The target is dihydrofolate reductase from Piscirickettsia.

Target sequence: MRVSMIAALANNRVIGKDNDLVWHLPDDFKWFVLQTKYKPIIMGRRSFESINSKPLPDRRNIIVSSTLAPGSGFEVVKNITDALNLVADEPEVMITGGEGIYTACLPLADRLYLTLVDAEVAGDTYFPKWDHLQWQQTELNYHPIDDKHQYAYRIVILDRIR

Starting minibinder sequence: GLKEATITITYEDENGEEQEVEVTAKSSKKDLPKDLLKKAAKALEENGVDLEDDAEDYLDIVDSVGMVVLVIFYILKTKNGSKKPKITLKN

Here is the predicted structure of the unmutated complex.
Amino acid sequence: MRVSMIAALANNRVIGKDNDLVWHLPDDFKWFVLQTKYKPIIMGRRSFESINSKPLPDRRNIIVSSTLAPGSGFEVVKNITDALNLVADEPEVMITGGEGIYTACLPLADRLYLTLVDAEVAGDTYFPKWDHLQWQQTELNYHPIDDKHQYAYRIVILDRIR
Amino acid sequence: GLKEATITITYEDENGEEQEVEVTAKSSKKDLPKDLLKKAAKALEENGVDLEDDAEDYLDIVDSVGMVVLVIFYILKTKNGSKKPKITLKN
């Protein structure tokens, strides 16, 4: 099973502020939806709350929390190990955040799908630094500023070298 | 045959007042998600929330009512025009 993480982060690695997203980037949002579709996703409770506490359609939603009650369309586990064991037969699992979950999963990650947003924004949650690990980087896409996007961004894939 | 879906959109406007919009679409199973998104964007615009151009950007990924809910939530949340959006699918 490939353990993958997917995130959009500013130049200062900000991923959020006050449990909210910090930009409106339609084409990056569509990339996230399409890239995670039909794959299990693992997220923390705060990230689940940031998406209206509604499971994303067409994928298995696994929420890491010791306190979240069971509900329809998602599964709750108490820790990352249990989340990974639950989906161990899958070809790929997608870690979708937040900061605590990214930080815990980074040592286990086989792949990072990163949207590098060309922005300096204020925030209180960060994607972990990854440069202490070895990666092969592939440049996938560049998106310029346009009438729908205030920031340019790049999408890169980082494959773990072990 | 025709399928029907109703969503209720609640949000706080820029004055901090709670607003509620209920939207129903009835179309073929294939067309229902896109028609629902278009109707929701129009109803929100009539209530002073300009989403019609933004909603058009997402028509290519809305293939279920659940995706409509997610897209509307994302637009409301990220455009700073709404605090505390909630979208409820009515059975």
């Amino acid at each position: 099973m490939r353990v993958s993480m997917i995130a959009a982060l500013a130049n200062n690695r900000v991923i959020g502020k006050d449990n909210d997203l910090v930009w409106h980037l339609p084409d990056d949002f569509k990339w996230f939806v399409l890239q995670t579709k039909y794959k299990p996703i693992i997220m923390g409770r705060r990230s689940f709350e940031s998406i209206n506490s509604k499971p994303l359609p067409d994928r298995r939603n696994i929420i890491v929390s010791s306190t979240l009650a069971p509900g329809s369309g998602f599964e709750v586990v108490k820790n990352i190990t249990d989340a990974l064991n639950l989906v161990a037969d899958e070809p790929e699992v997608m870690i979708t955040g937040g900061e605590g979950i990214y930080t815990a999963c980074l040592p286990l990650a086989d792949r990072l799908y990163l949207t590098l947003v060309d922005a300096e924004v204020a925030g209180d949650t960060y994607f972990p630094k990854w440069d202490h690990l070895q990666w092969q980087q592939t440049e996938l896409n560049y998106h310029p500023i346009d009438d729908k996007h205030q920031y340019a961004y790049r999408i890169v894939i980082l494959d773990r070298i072990r | 045959g025709l399928k029907e879906a109703t969503i209720t959109i609640t949000y706080e406007d820029e004055n901090g007042e709670e607003q509620e919009v209920e939207v129903t679409a009835k179309s073929s199973k294939k067309d229902l998600p896109k028609d629902l998104l278009k109707k929701a964007a129009k109803a929100l615009e009539e209530n002073g929330v300009d989403l019609e151009d933004d909603a058009e950007d997402y028509l290519d990924i809305v293939d279920s009512v659940g995706m409509v809910v997610l897209v509307i939530f994302y637009i409301l949340k990220t455009k700073n025009g709404s605090k505390k959006p909630k979208i409820t699918l009515k059975n």

Every structure and binding outcome here is a prediction from a modelled interface, not a measurement.

## Step 1: Positions 73 and 78

Would F73K + T78E be a gain or a loss for binding to the target?

Prediction: A loss. Binder Phe73 rests against target Ser50, Ile51 and Asn52, while binder Thr78 meets target Leu21, Trp23 and His24, hydrogen bonding to the histidine. With both replaced, no reliable bound arrangement emerges. Partly burying new charges may be costly, though either substitution could be responsible. The starting design remains the current lead.

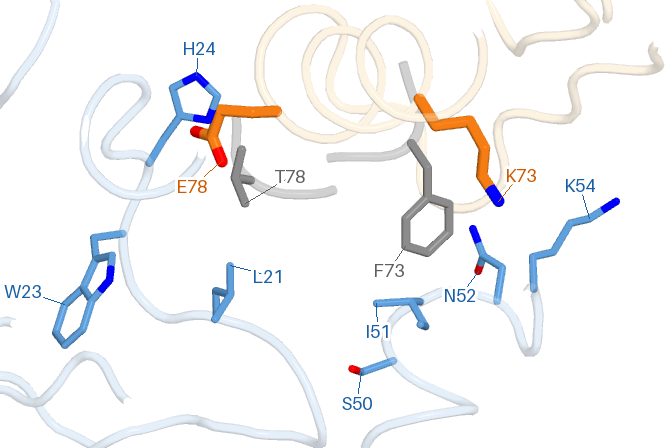
F73K + T78E, with old side chains gray, new ones orange, and target residues, including Leu21, His24, Ile51 and Asn52, blue. In every panel, a dashed line is a polar contact in that particular model; the discussion ignores those that don't recur across predictions.

## Step 2: Position 70

Is the design a worse binder after L70H than the current lead is?

Prediction: No, it should bind far better. Binder Leu70 makes nonpolar contact with target Phe29 and Leu56. Histidine keeps Leu56, trades Phe29 for target Ile51 and Lys54, and hydrogen bonds to the target backbone at Lys54 and Pro55. A ring that both fills space and satisfies backbone polar groups probably explains the gain. Elsewhere, binder Ile61 reaches target Leu34, and binder Tyr58 loses its hydrogen bond to target His24. L70H is carried forward.

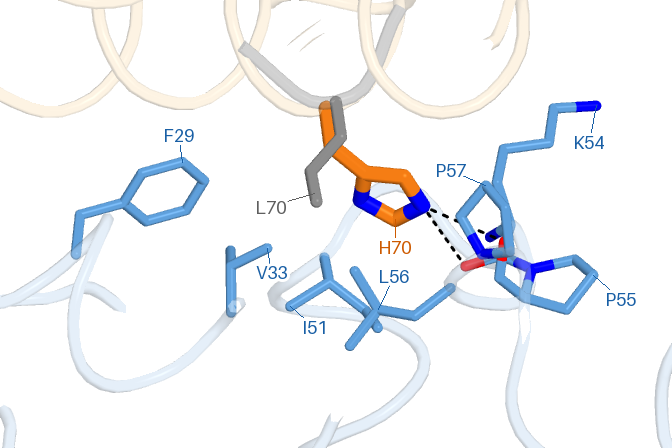
L70H among target Phe29, Ile51, Lys54, Pro55 and Leu56.

## Step 3: Positions 78 and 81

T78S + G81K would impair recognition of the target. True?

Prediction: Not true; recognition should improve. Serine, one methyl group smaller than threonine, gives up target Trp23 but keeps Leu21 and the hydrogen bond to His24. Binder position 81, in a loop, has no lasting target contact before or after. The contacts do not clearly explain the gain, and neither substitution can claim it alone. Both join the current lead.

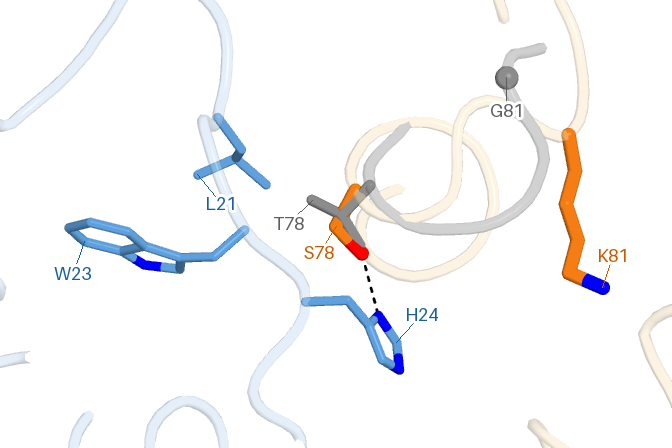
T78S + G81K, shown with target Leu21, Trp23 and His24.

## Step 4: Positions 61 and 70

Might the I61R + H70V variant be expected to bind more poorly?

Prediction: Yes, far more poorly. Ile61, on the binder's second helix, nestles against target Phe29, Lys30, Val33 and Leu34. Arginine would bring a long, charged side chain to this largely nonpolar patch, while valine cannot make the side-chain hydrogen bonds of binder His70. Either could be why the variant finds no dependable placement. The current lead stands.

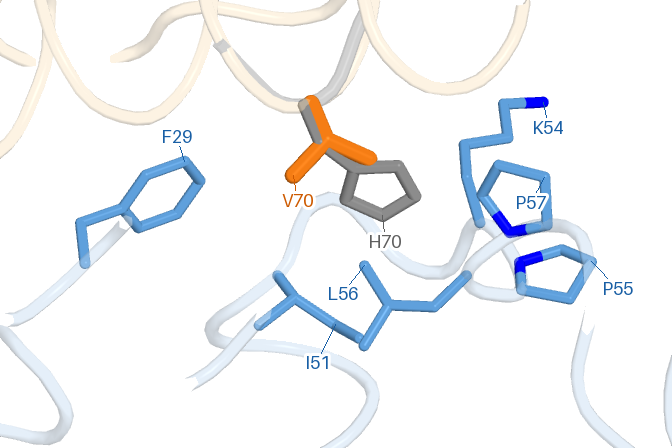
H70V laid onto the earlier pose, near target Ile51, Lys54, Pro55 and Leu56.

## Step 5: Position 73

What does F73L do to affinity for the target?

Prediction: It leaves it about the same. Leucine retains target Ile51 and Asn52 but lets go of Ser50, whose backbone gains a hydrogen bond from binder Lys77. An aromatic ring therefore seems dispensable at this spot on the binder's third helix. With no clear gain, the current lead keeps Phe73.

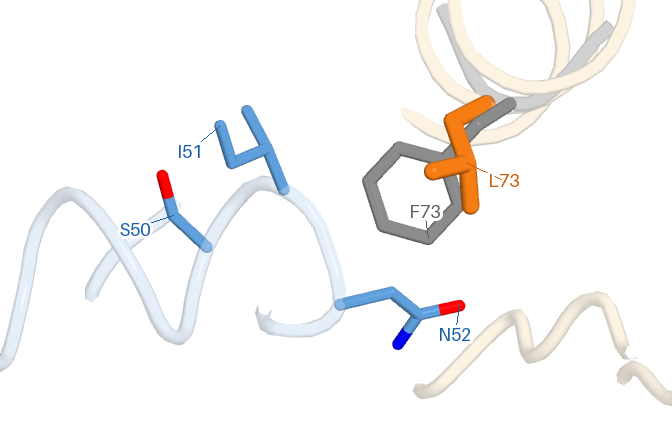
F73L beside target Ser50, Ile51 and Asn52.

## Step 6: Positions 61 and 63

True or false: relative to the current lead, I61L + D63T would favor binding?

Prediction: False; it would strongly disfavor binding. Leucine touches the same four target residues as isoleucine. Threonine, however, gives up the salt bridge from binder loop residue Asp63 to target Lys37, and the bridge from binder Asp60 to target Lys30 also disappears. These losses may outweigh relief from the like charge of target Asp58, although leucine's different shape could contribute. Neither substitution is kept.

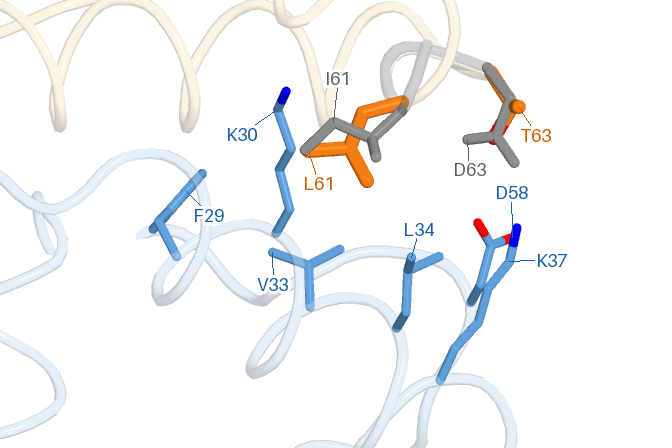
I61L + D63T with target Phe29, Lys30, Leu34, Lys37 and Asp58.

## Step 7: Positions 74 and 78

Would Y74P + S78L be a gain or a loss for binding?

Prediction: A large loss. Binder Tyr74 lies against target Leu21, His24 and Phe29 and hydrogen bonds to the backbone of Leu25. The variant sits differently, with proline meeting target Leu34 and leucine finding no steady partner. Proline may distort the third helix, and leucine cannot reproduce serine's hydrogen bond. The current lead is unchanged.

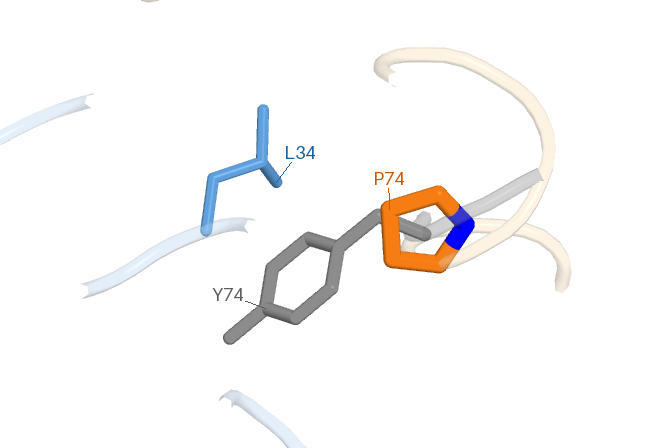
Y74P near target Leu34, with the old binder laid onto the new pose.

## Step 8: Positions 58 and 65

Does Y58V + V65P make a worse binder than the current lead?

Prediction: No, it should bind better. On the binder's second helix, Tyr58 touches target Pro26 and Phe29, whereas valine touches Pro26 and Lys30. Binder position 65 has no stable target contact either way. A compact side chain may fit better at 58, and proline may suit 65 because helices accommodate it near their start, but the effects cannot be separated. Both substitutions are carried forward.

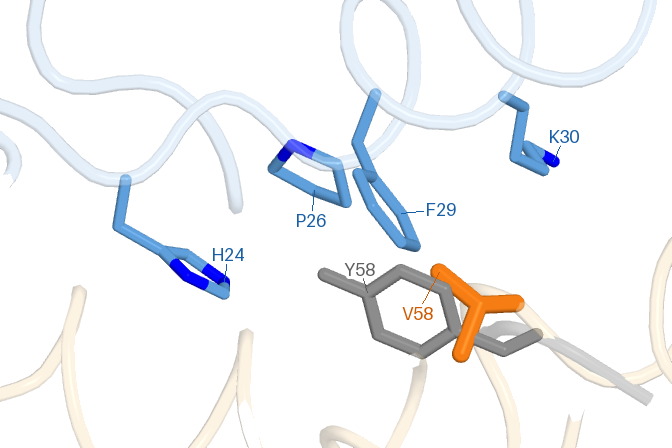
Y58V with target His24, Pro26, Phe29 and Lys30.

## Step 9: Positions 69 and 79

V69K + K79M would impair recognition of the target. True?

Prediction: True, and severely. Binder Val69 only grazes target Asn52 and Lys54, and binder Lys79 leans on target His24. The variant cannot be placed on the target with any certainty. A new lysine near target Lys54 might be repelled, or the charge lost at binder position 79 might matter. Both substitutions are dropped.

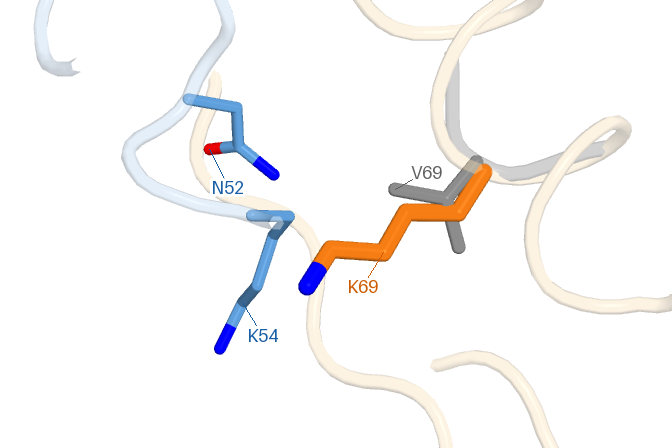
V69K laid onto the earlier pose, beside target Asn52 and Lys54.

## Step 10: Positions 67 and 73

Might M67E + F73M be expected to bind more poorly?

Prediction: Yes, poorer binding is expected. Glutamate preserves the contacts of binder Met67 with target Val33 and Pro57 and adds a salt bridge to target Arg59. But binder Met73 reaches only target Asn52, and binder His70 loses target Ile51 and its hydrogen bond to Lys54, while gaining Phe29 and Phe32. The new contacts apparently cannot repay a looser hold on this target loop. The current lead stays.

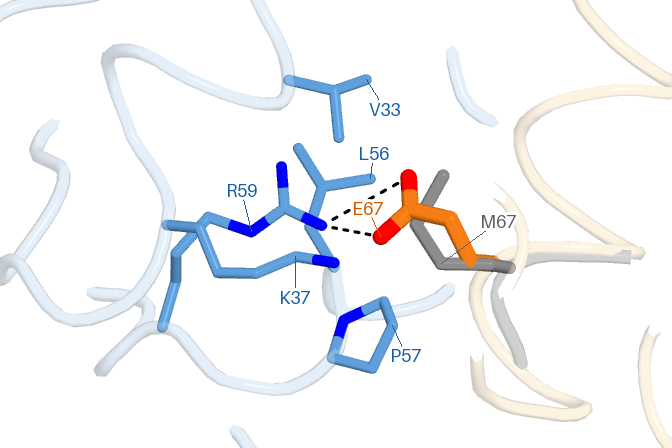
M67E among target Val33, Pro57 and Arg59.

## Step 11: Positions 64 and 74

What does S64Q + Y74V do to affinity?

Prediction: It reduces it sharply. No convincing complex emerges. Binder loop residue Ser64 merely brushes target Pro57, whereas binder Tyr74 spans target Leu21, His24 and Phe29. Valine lacks both its reach and its hydroxyl, a plausible cause, though the larger glutamine may also interfere. Neither substitution is retained.

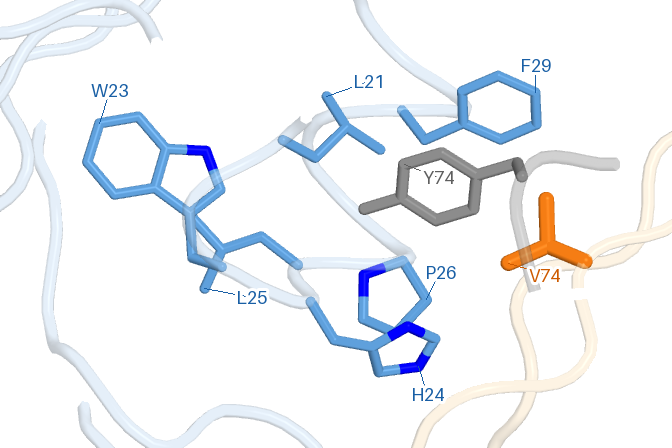
Y74V laid onto the earlier pose, near target Leu21, His24, Leu25 and Phe29.

## Step 12: Positions 57 and 66

True or false: D57E + G66V would favor binding over the current lead?

Prediction: False; binding should be far weaker. Binder Asp57 makes a backbone hydrogen bond with target Lys30 and a salt bridge with target Lys148. The longer glutamate still touches Lys148 but loses both bonds and approaches the like charge of target Asp27. Valine presses on target Pro57, which binder Gly66 only skims. Misplaced charge, crowding or both may be responsible. The current lead holds.

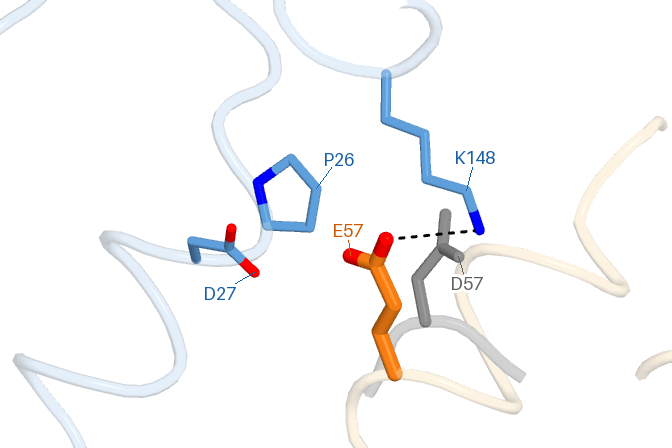
D57E with target Pro26, Asp27 and Lys148.

## Step 13: Position 78

Would S78N be a gain or a loss for binding?

Prediction: A large loss. Binder Ser78 fits against target Leu21 and hydrogen bonds to target His24, but with asparagine the binder has no trustworthy placement. Since asparagine can also form hydrogen bonds, this lone substitution suggests that size and geometry matter beyond polarity. Serine stays.

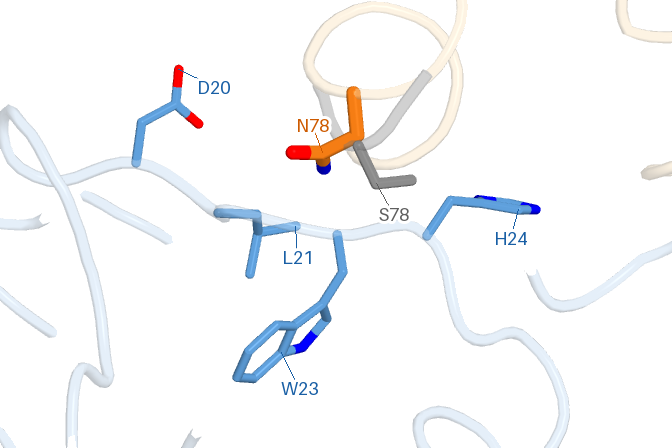
S78N laid onto the earlier pose, beside target Asp20, Leu21, Trp23 and His24.

## Step 14: Positions 74 and 87

Is the design a worse binder after Y74F + I87S?

Prediction: Yes, it should bind far worse. Its position on the target becomes uncertain. Phenylalanine keeps the ring but lacks the hydroxyl for bonding to the backbone of target Leu25. Binder Ile87, on a strand, makes a backbone hydrogen bond with target Asn52, and serine might unsettle that strand. Either change could matter, and neither is kept.

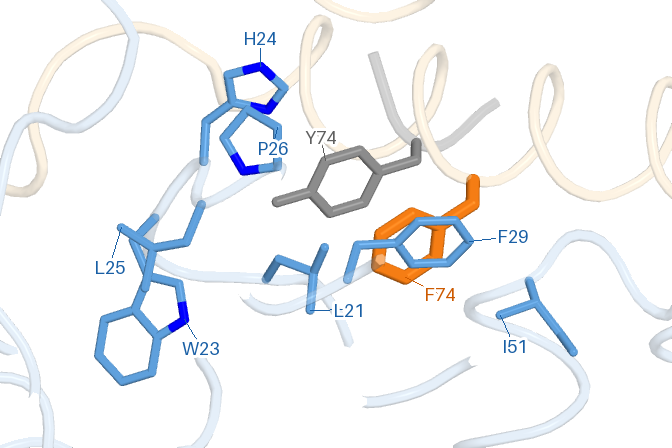
Y74F among target Leu21, His24, Leu25 and Phe29.

## Step 15: Positions 63 and 71

D63E + V71M would impair recognition of the target. True?

Prediction: True, and by a wide margin. Glutamate, like aspartate, pairs with target Lys37 and lies near target Asp58. Methionine settles against target Phe29, which valine scarcely reaches, while binder Ile61 loses Phe29 and binder Ser78 loses target Leu21. Added bulk may displace these neighbours, but the contacts do not fully explain so large a drop. Both substitutions are dropped.

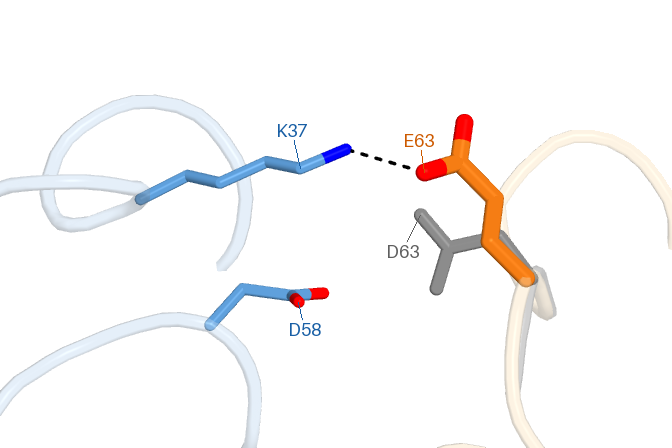
D63E beside target Lys37 and Asp58.

## What the predictions favor

The best design carries L70H + T78S + G81K + Y58V + V65P and is predicted to bind far better than the start, with a confidently modelled interface.

Final sequence: GLKEATITITYEDENGEEQEVEVTAKSSKKDLPKDLLKKAAKALEENGVDLEDDAEDVLDIVDSPGMVVHVIFYILKSKNKSKKPKITLKN

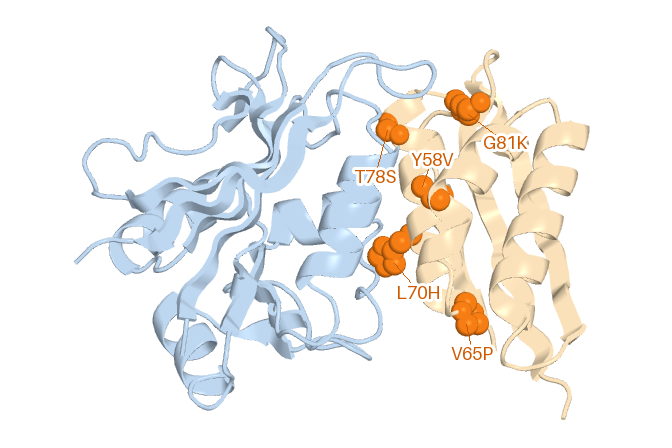
The final complex, with the target pale blue, the binder pale orange and side chains that differ from the start as orange spheres.

On the binder's third helix, the predictions most clearly favor histidine at 70, bonding to the target backbone at Lys54 and Pro55. They also favor phenylalanine or leucine at 73 against target Ile51, and a small hydroxyl side chain at 78 beside target His24. Tyrosine at 74 appears important, though it is only ever replaced alongside another residue.

With that same caution about pairs, the predictions favor nonpolar binder Val58, Ile61 and Met67 along the target helix spanning Pro26 to Leu34. Around them, binder aspartates at 57, 60 and 63 pair with target Lys148, Lys30 and Lys37, respectively.

The predictions disfavor side chains larger than threonine at 78, and variants that lengthen Asp57 or Asp63 or add bulk at binder positions 66, 69 or 71. Keeping a charge or adding a contact is not enough: this target appears to reward closely fitted side chains that preserve its hydrogen bonds and salt bridges to the binder.